The target was a DsrE protein from Aquificota: MKLLILMASNPYSADFNTMVKFAKAGIKRNDKVSIFFMANGTYCLNHDKVKELAEEGVKLYYCAHNAEERKINPPSYAESSSMYGLSKLIVEADKVINLS

The starting binder was a nanobody of 126 residues: QVQLVESGGGLVQPGGSLRLSCAASGFTFSSSSVLRIGWFRQAPGQGLEAVAAIRLKLDATYYADSVKGRFTISRDNSKNTLYLQMNSLRAEDTAVYYCAAAFRAGYSVWELYDYWGQGTLVTVSS

Predicted starting complex, target first:
Amino acid sequence: MKLLILMASNPYSADFNTMVKFAKAGIKRNDKVSIFFMANGTYCLNHDKVKELAEEGVKLYYCAHNAEERKINPPSYAESSSMYGLSKLIVEADKVINLS
Amino acid sequence: QVQLVESGGGLVQPGGSLRLSCAASGFTFSSSSVLRIGWFRQAPGQGLEAVAAIRLKLDATYYADSVKGRFTISRDNSKNTLYLQMNSLRAEDTAVYYCAAAFRAGYSVWELYDYWGQGTLVTVSS
């Protein structure tokens, strides 16, 4: 199953812990898990728990424009994308979870 | 310098049990660099098939559908050894069994295994 998580909330939000729990549950099911960071979610990119998810094979994407607006230095383990790129991920996903 | 050495293969009758071992050297299971370790097999004239794996940091285990309930993967960090307990063996379990370690993240638990042992033969026959 392809699971896509949309993350628009900052790393101090309750959504952050929810994101981590959903991603780990998907990993344990051997789902193909992806997270797309946008808006204030781009502040999450450099968090240690996000790096840990990448190490477990979660594919991490972010809106380049939103990260640039926030002067975020994106990590090497996340792939630069766009809101257009997001539309392609949504079409391919079996399940989409929106955290905003 | 990473090495994986399988042992414990042999001839066993259907319904029997066998325990495979994989001794690892050049890294430790507790190291942050190794992500997954597992067992794969190749039957005569067949492609490579996943059997079982562990995601080491999550301590999560995974099994192919064909072996669920019959096989158990485990490890002993103090001996740096991976095990596969095989119960209720069937003729279709006949294969060369390989231990493998993954240092790269894969989208699936079964992908991107970097280091492989030479294999140990398991024959299930009457």
């Amino acid at each position: 199953m392809k699971l896509l998580i949309l993350m628009a909330s900052n790393p101090y939000s309750a959504d952050f812990n929810t994101m981590v729990k959903f991603a780990k549950a998907g990993i344990k099911r051997n789902d193909k898990v992806s997270i797309f960071f946008m808006a204030n979610g781009t502040y999450c990119l450099n968090h240690d728990k996000v790096k840990e998810l990448a190490e477990e094979g979660v594919k991490l994407y972010y809106c380049a424009h939103n990260a640039e607006e926030r002067k975020i230095n994106p990590p090497s383990y996340a792939e630069s994308s766009s809101m257009y790129g997001l539309s392609k991920l949504i079409v391919e996903a079996d399940k989409v979870i929106n955290l905003s | 310098q990473v090495q994986l050495v399988e042992s414990g293969g042999g001839l066993v009758q259907p319904g029997g049990s066998l325990r495979l071992s994989c001794a690892a050297s050049g890294f430790t299971f507790s190291s942050s660099s190794v992500l997954r370790i597992g067992w794969f097999r190749q039957a005569p004239g067949q492609g490579l098939e996943a059997v079982a794996a562990i995601r080491l940091k999550l301590d999560a285990t995974y099994y192919a559908d064909s072996v669920k309930g019959r096989f158990t993967i485990s490890r002993d960090n103090s001996k740096n050894t991976l095990y596969l307990q095989m119960n209720s063996l069937r003729a279709e379990d006949t294969a060369v069994y390989y231990c493998a370690a993954a240092f790269r993240a894969g989208y699936s638990v079964w992908e991107l295994y970097d280091y492989w042992g030479q294999g140990t033969l398991v024959t299930v026959s009457s």

The site comprised two helix ends on the target, one bearing Ile27 and Lys28, the other Glu55 and Glu56, and the loops and strands that followed them. Numbering is sequential along each chain and follows no antibody scheme. All structures were computed, and each effect came from comparing predicted interfaces, with nothing measured.

From the binder's CDR2 loop, Arg55 and Lys57 formed salt bridges with target Glu56 and Glu55, respectively. Binder Leu58 rested on target Glu56, and binder Tyr62 on target Lys28 and Asn30. From CDR3, Ala105 met target Glu55, Tyr107 lay across the target's strands, and Val109 used its backbone to hydrogen-bond with target Asn30. Each variant was compared with its parent sequence, the best design up to that point.

Y62A probably impaired binding severely. The tyrosine had leaned on target Lys28 and Asn30 and hydrogen-bonded to the backbone of target Ile27. With alanine, the binder could not be placed reliably, which suggested that a methyl group was too small to replace the ring.

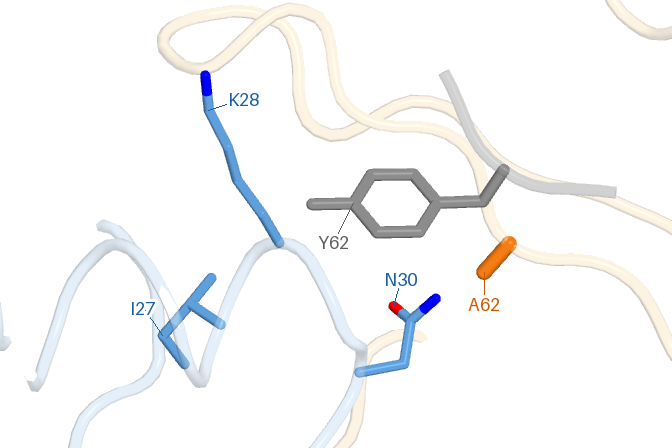
Y62A is shown with the old side chain in gray, the new one in orange, and target Ile27, Lys28 and Asn30 in blue. Each close-up shows one of several predicted models, with close polar atoms joined by dashes; the text goes by what most predictions agree on, which may be fewer bonds.

In all likelihood, Y62W left the nanobody binding the target far less tightly. Tryptophan preserved an aromatic face, yet no convincing complex emerged. Its larger, fused rings may not have fitted where tyrosine lay against target Lys28 and Asn30.

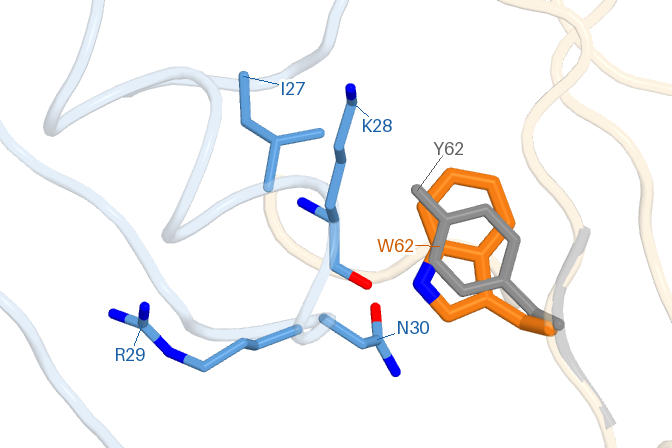
Y62W is overlaid on the parent pose beside target Ile27, Lys28, Arg29 and Asn30.

In predicted binding, the W110L variant was greatly impaired. Trp110, in the binder's CDR3, had only grazed target Asn30, so direct contact did not explain why the leucine variant lacked a dependable pose. The indole may instead have supported the shape of the loop.

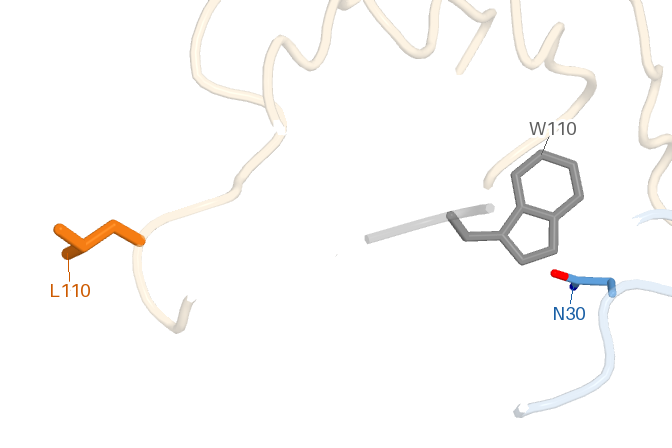
W110L is overlaid on the parent pose near target Asn30.

Y62D and A105V were examined together, and modelled binding was sharply diminished. No reliable arrangement of the chains was found. Aspartate replaced the ring beside target Lys28 with a short, charged group, while valine added branching next to target Glu55. Loss of the ring could have sufficed, given Y62A, but the effect of valine was not isolated.

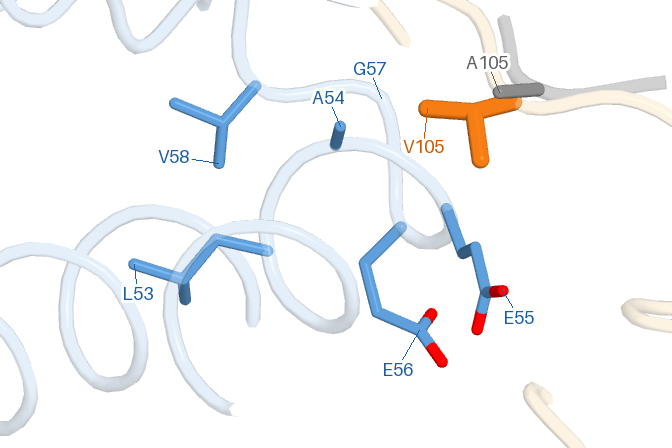
A105V is overlaid on the parent pose along target Leu53 to Val58.

Relative to the parent sequence, Y107H was likely very detrimental to binding. The tyrosine had covered target Lys32, Val33 and Lys59 and hydrogen-bonded to target Ser34, whereas histidine left the binder's placement uncertain. A smaller, more polar ring was plausibly a poor partner for the hydrocarbon stems of the lysines.

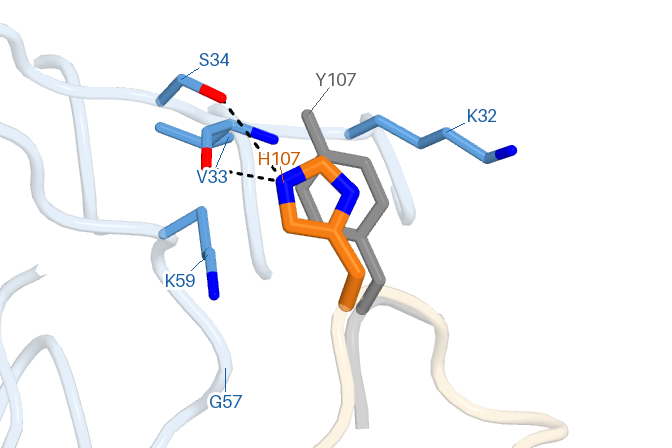
Y107H appears with target Lys32, Val33, Ser34, Gly57 and Lys59.

The Y62F variant presumably bound about as well as the parent sequence. Phenylalanine gave up the hydrogen bond to the backbone of target Ile27 but stayed against target Lys28 and Asn30. This implied that the ring mattered more than its hydroxyl group. With no clear gain, tyrosine was retained.

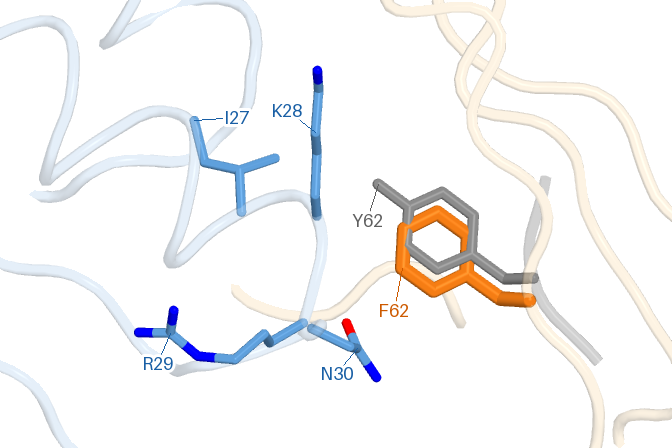
Y62F appears beside target Ile27, Lys28, Arg29 and Asn30.

W110Y probably weakened binding a great deal. Like leucine, tyrosine gave no trustworthy complex, although the original side chain had scarcely reached target Asn30. Neither hydrophobicity nor aromaticity alone seemed sufficient, pointing to a need for the size or shape of tryptophan.

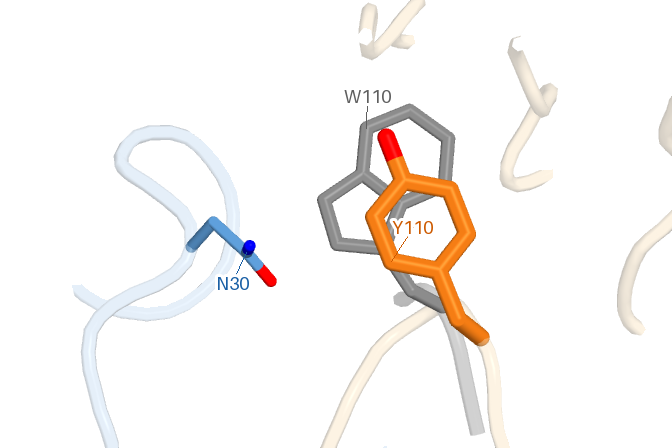
W110Y is shown near target Asn30.

Y107W probably left the nanobody binding the target more tightly. The indole kept the contacts with target Lys32, Val33 and Lys59 and extended to target Lys2. A hydrogen bond to the backbone of target Val33 replaced the one to Ser34. A broader ring appeared to suit this patch, since lysines offer nonpolar surface beneath their charged tips. The variant became the parent sequence.

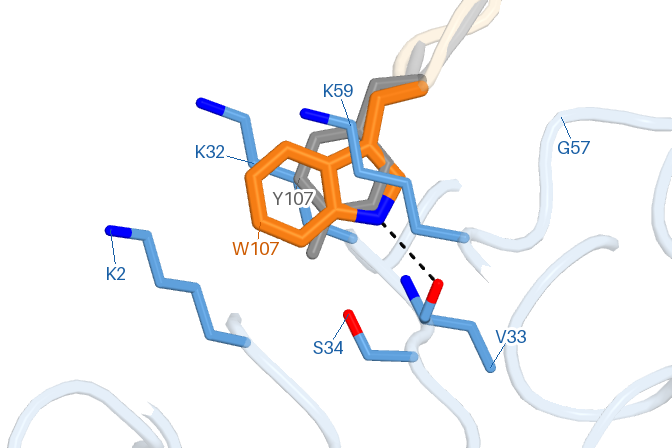
Y107W is shown among target Lys2, Lys32, Val33, Ser34, Gly57 and Lys59.

As for computed binding, the variant combining K57L and W107Y was heavily impaired. It had no well-defined pose. Leucine could not reproduce the salt bridge from binder Lys57 to target Glu55, and the return to tyrosine undid the preceding gain. Because tyrosine had supported a complex in the starting binder, the lost charge was a reasonable suspect, though K57L was never tested alone.

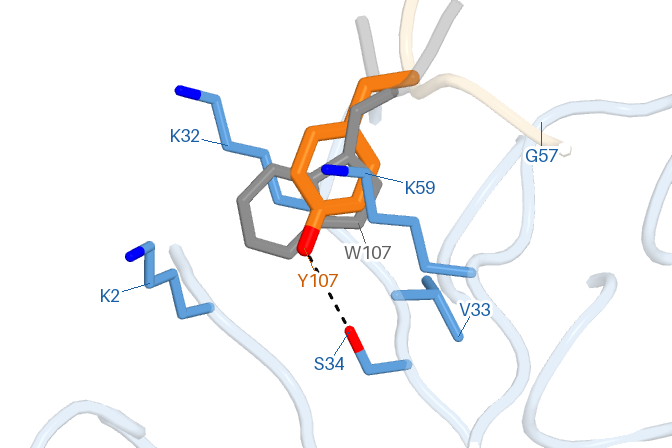
W107Y is shown among target Lys2, Lys32, Val33, Ser34, Gly57 and Lys59.

When R55I was examined, predicted binding was greatly diminished. The arginine had rested on target Ile27 while engaging target Glu56 through both a salt bridge and a hydrogen bond to its backbone. Isoleucine offered nonpolar surface but neither polar interaction, which may explain why the binder found no secure position.

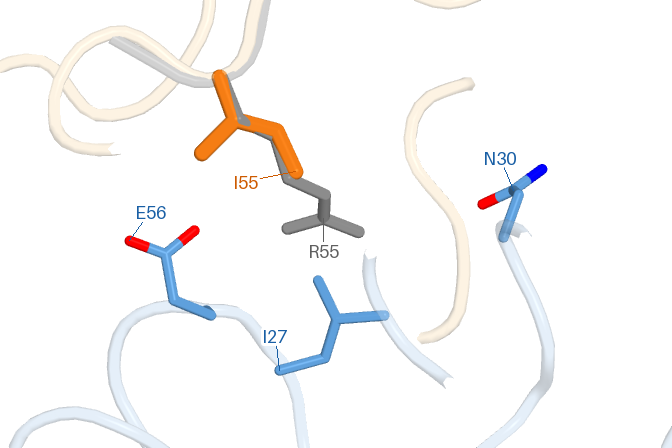
R55I is overlaid on the parent pose with target Ile27, Asn30 and Glu56.

The pairing of L58K with Y62Q was likely highly detrimental to binding. Lysine might have complemented target Glu56, on which the leucine had rested, but no credible complex resulted. Glutamine simultaneously removed the ring beside target Lys28 and Asn30. The result agreed with a need for that ring and left the lysine's own effect unresolved.

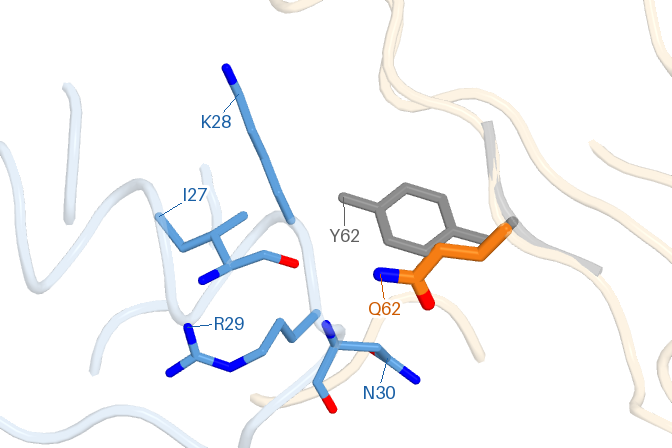
Y62Q is overlaid on the parent pose beside target Ile27, Lys28, Arg29 and Asn30.

The variant carrying G106K and W107R was expected to bind much more weakly than the parent sequence. Its placement was unreliable. The glycine had lain at the fringe of target Glu56 and Gly57, and the tryptophan among target Lys2, Lys32 and Lys59. Added positive charge near those lysines could have caused repulsion on top of the lost ring, although the changes were not separated.

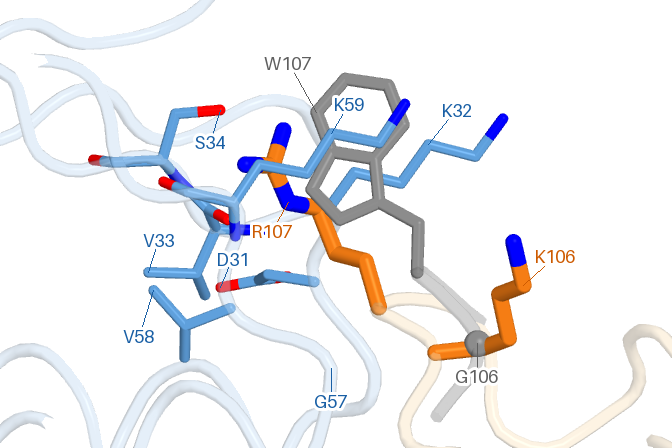
W107R and G106K are overlaid on the parent pose near target Asp31 to Ser34 and Gly57 to Lys59.

Together, L35K and G106L probably impaired binding substantially. Locally, little differed: binder residue 35, in CDR1, still only brushed target Glu55, and residue 106 remained at the edge of target Glu56 and Gly57. Elsewhere, binder Arg55 lost its salt bridge to target Glu56, and binder Trp107 parted from target Lys2. New packing of binder Lys57 on target Glu56 and binder Leu58 on target Ile27 apparently did not compensate. The cost seemed indirect and could not be assigned to either change.

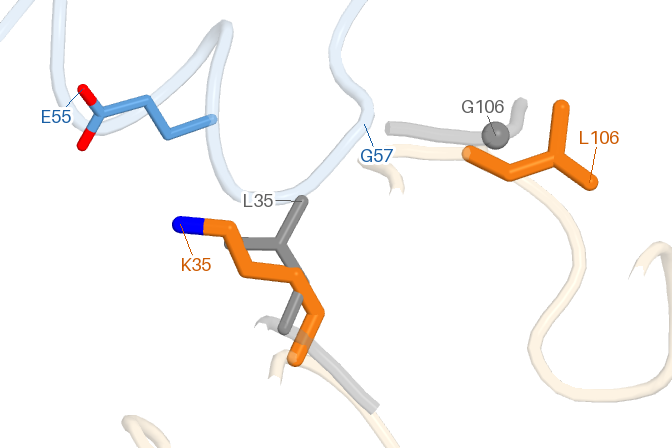
G106L and L35K appear with target Glu55 and Gly57.

By prediction, G106F left the nanobody holding the target more tightly. Like glycine, phenylalanine made only glancing contact with target Glu56 and Gly57. Binder Leu58 gained contact with target Ile27, while binder Trp107 met target Asp31 and gave up target Lys2 and Val33, including the backbone hydrogen bond. These exchanges did not clearly explain the gain, though the ring may have altered how CDR3 settled. The change was carried forward alongside Y107W.

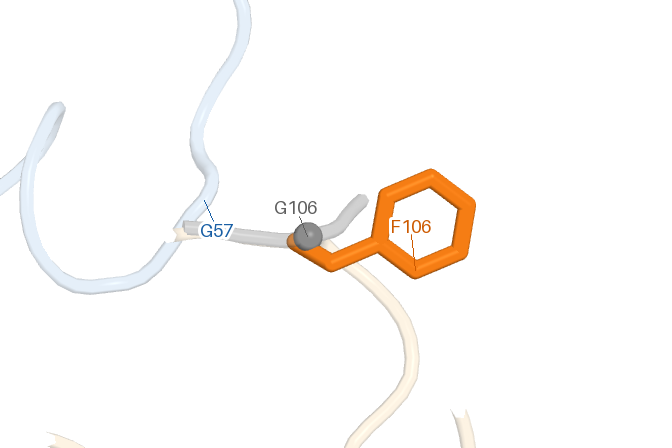
G106F is shown near target Gly57.

In modelled binding, the R55N variant was severely impaired. No dependable pose remained. Asparagine could donate hydrogen bonds, but it lacked the charge and reach with which arginine had engaged target Glu56 and Ile27. With both a polar and a nonpolar replacement faring poorly, a long cationic side chain seemed important here.

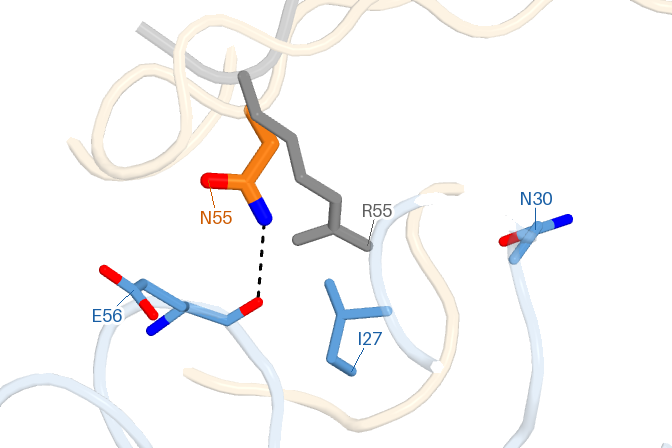
R55N appears with target Ile27, Asn30 and Glu56.

A60I and A105P were examined jointly, and predicted binding was enhanced. In CDR2, isoleucine settled against target Lys28, which alanine had hardly reached. In CDR3, proline kept alanine's contact with target Glu55 and may have stiffened the loop. Target Asn30 also exchanged its contact with binder Tyr62 for one with binder Trp107. Either change could have supplied the benefit, and both entered the parent sequence.

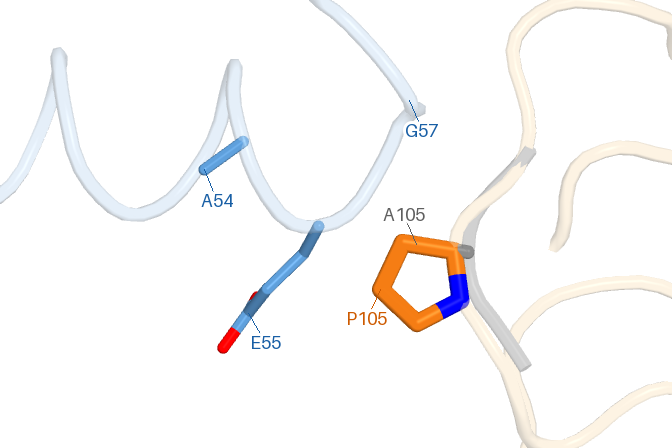
A105P is shown beside target Ala54, Glu55 and Gly57.

Relative to that parent sequence, I60L was likely neutral for binding. Leucine lay against target Lys28 as isoleucine had, suggesting that this contact was indifferent to where the side chain branched. Isoleucine was kept.

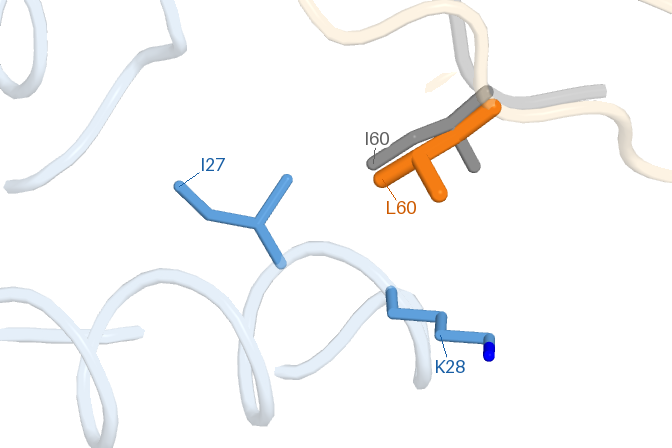
I60L appears beside target Ile27 and Lys28.

The highest-ranked design of the series carried A60I, A105P, G106F and Y107W. Its interface was modelled with confidence, and its predicted binding was far better than that of the starting nanobody.

Its sequence was: QVQLVESGGGLVQPGGSLRLSCAASGFTFSSSSVLRIGWFRQAPGQGLEAVAAIRLKLDITYYADSVKGRFTISRDNSKNTLYLQMNSLRAEDTAVYYCAAAFRPFWSVWELYDYWGQGTLVTVSS

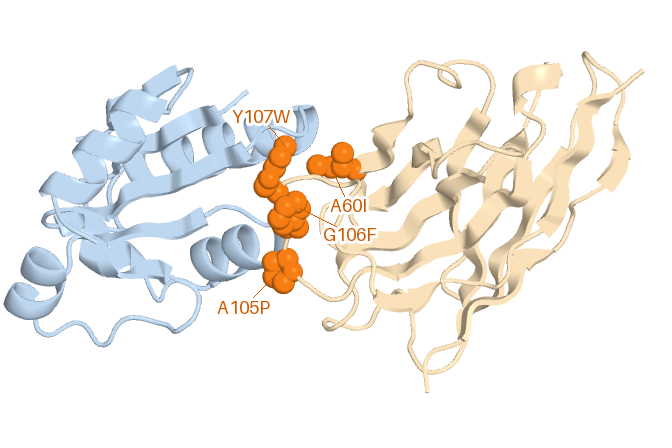
The whole final complex is shown with the target in pale blue, the binder in pale orange, and side chains that differ from the start as orange spheres.

Overall, the predictions favored a binder that met the target's acidic helix end with positive charge and its lysines with rings or aliphatic groups. On the acidic side, this meant binder Arg55 against target Glu56 and, on less direct evidence, binder Lys57 against target Glu55, with binder Leu35, Leu58 and Pro105 packed around them. Beside target Lys28, the preference was for tyrosine or phenylalanine at binder position 62, with isoleucine and leucine serving about equally at 60. In CDR3, the models favored tryptophan at 107 against target Asn30 to Lys32, next to the backbone hydrogen bond from binder Val109 to target Asn30. They also favored binder Phe106 and Trp110, despite little direct contact.

The predictions argued against a shorter, neutral residue at binder position 55, a missing or enlarged ring at 62, and histidine at 107. Positive charge at 35, 58, 106 or 107 also fared poorly, though only ever in combined changes. Sparse contact with the target was no assurance that a residue could be replaced, as both substitutions of binder Trp110 indicated.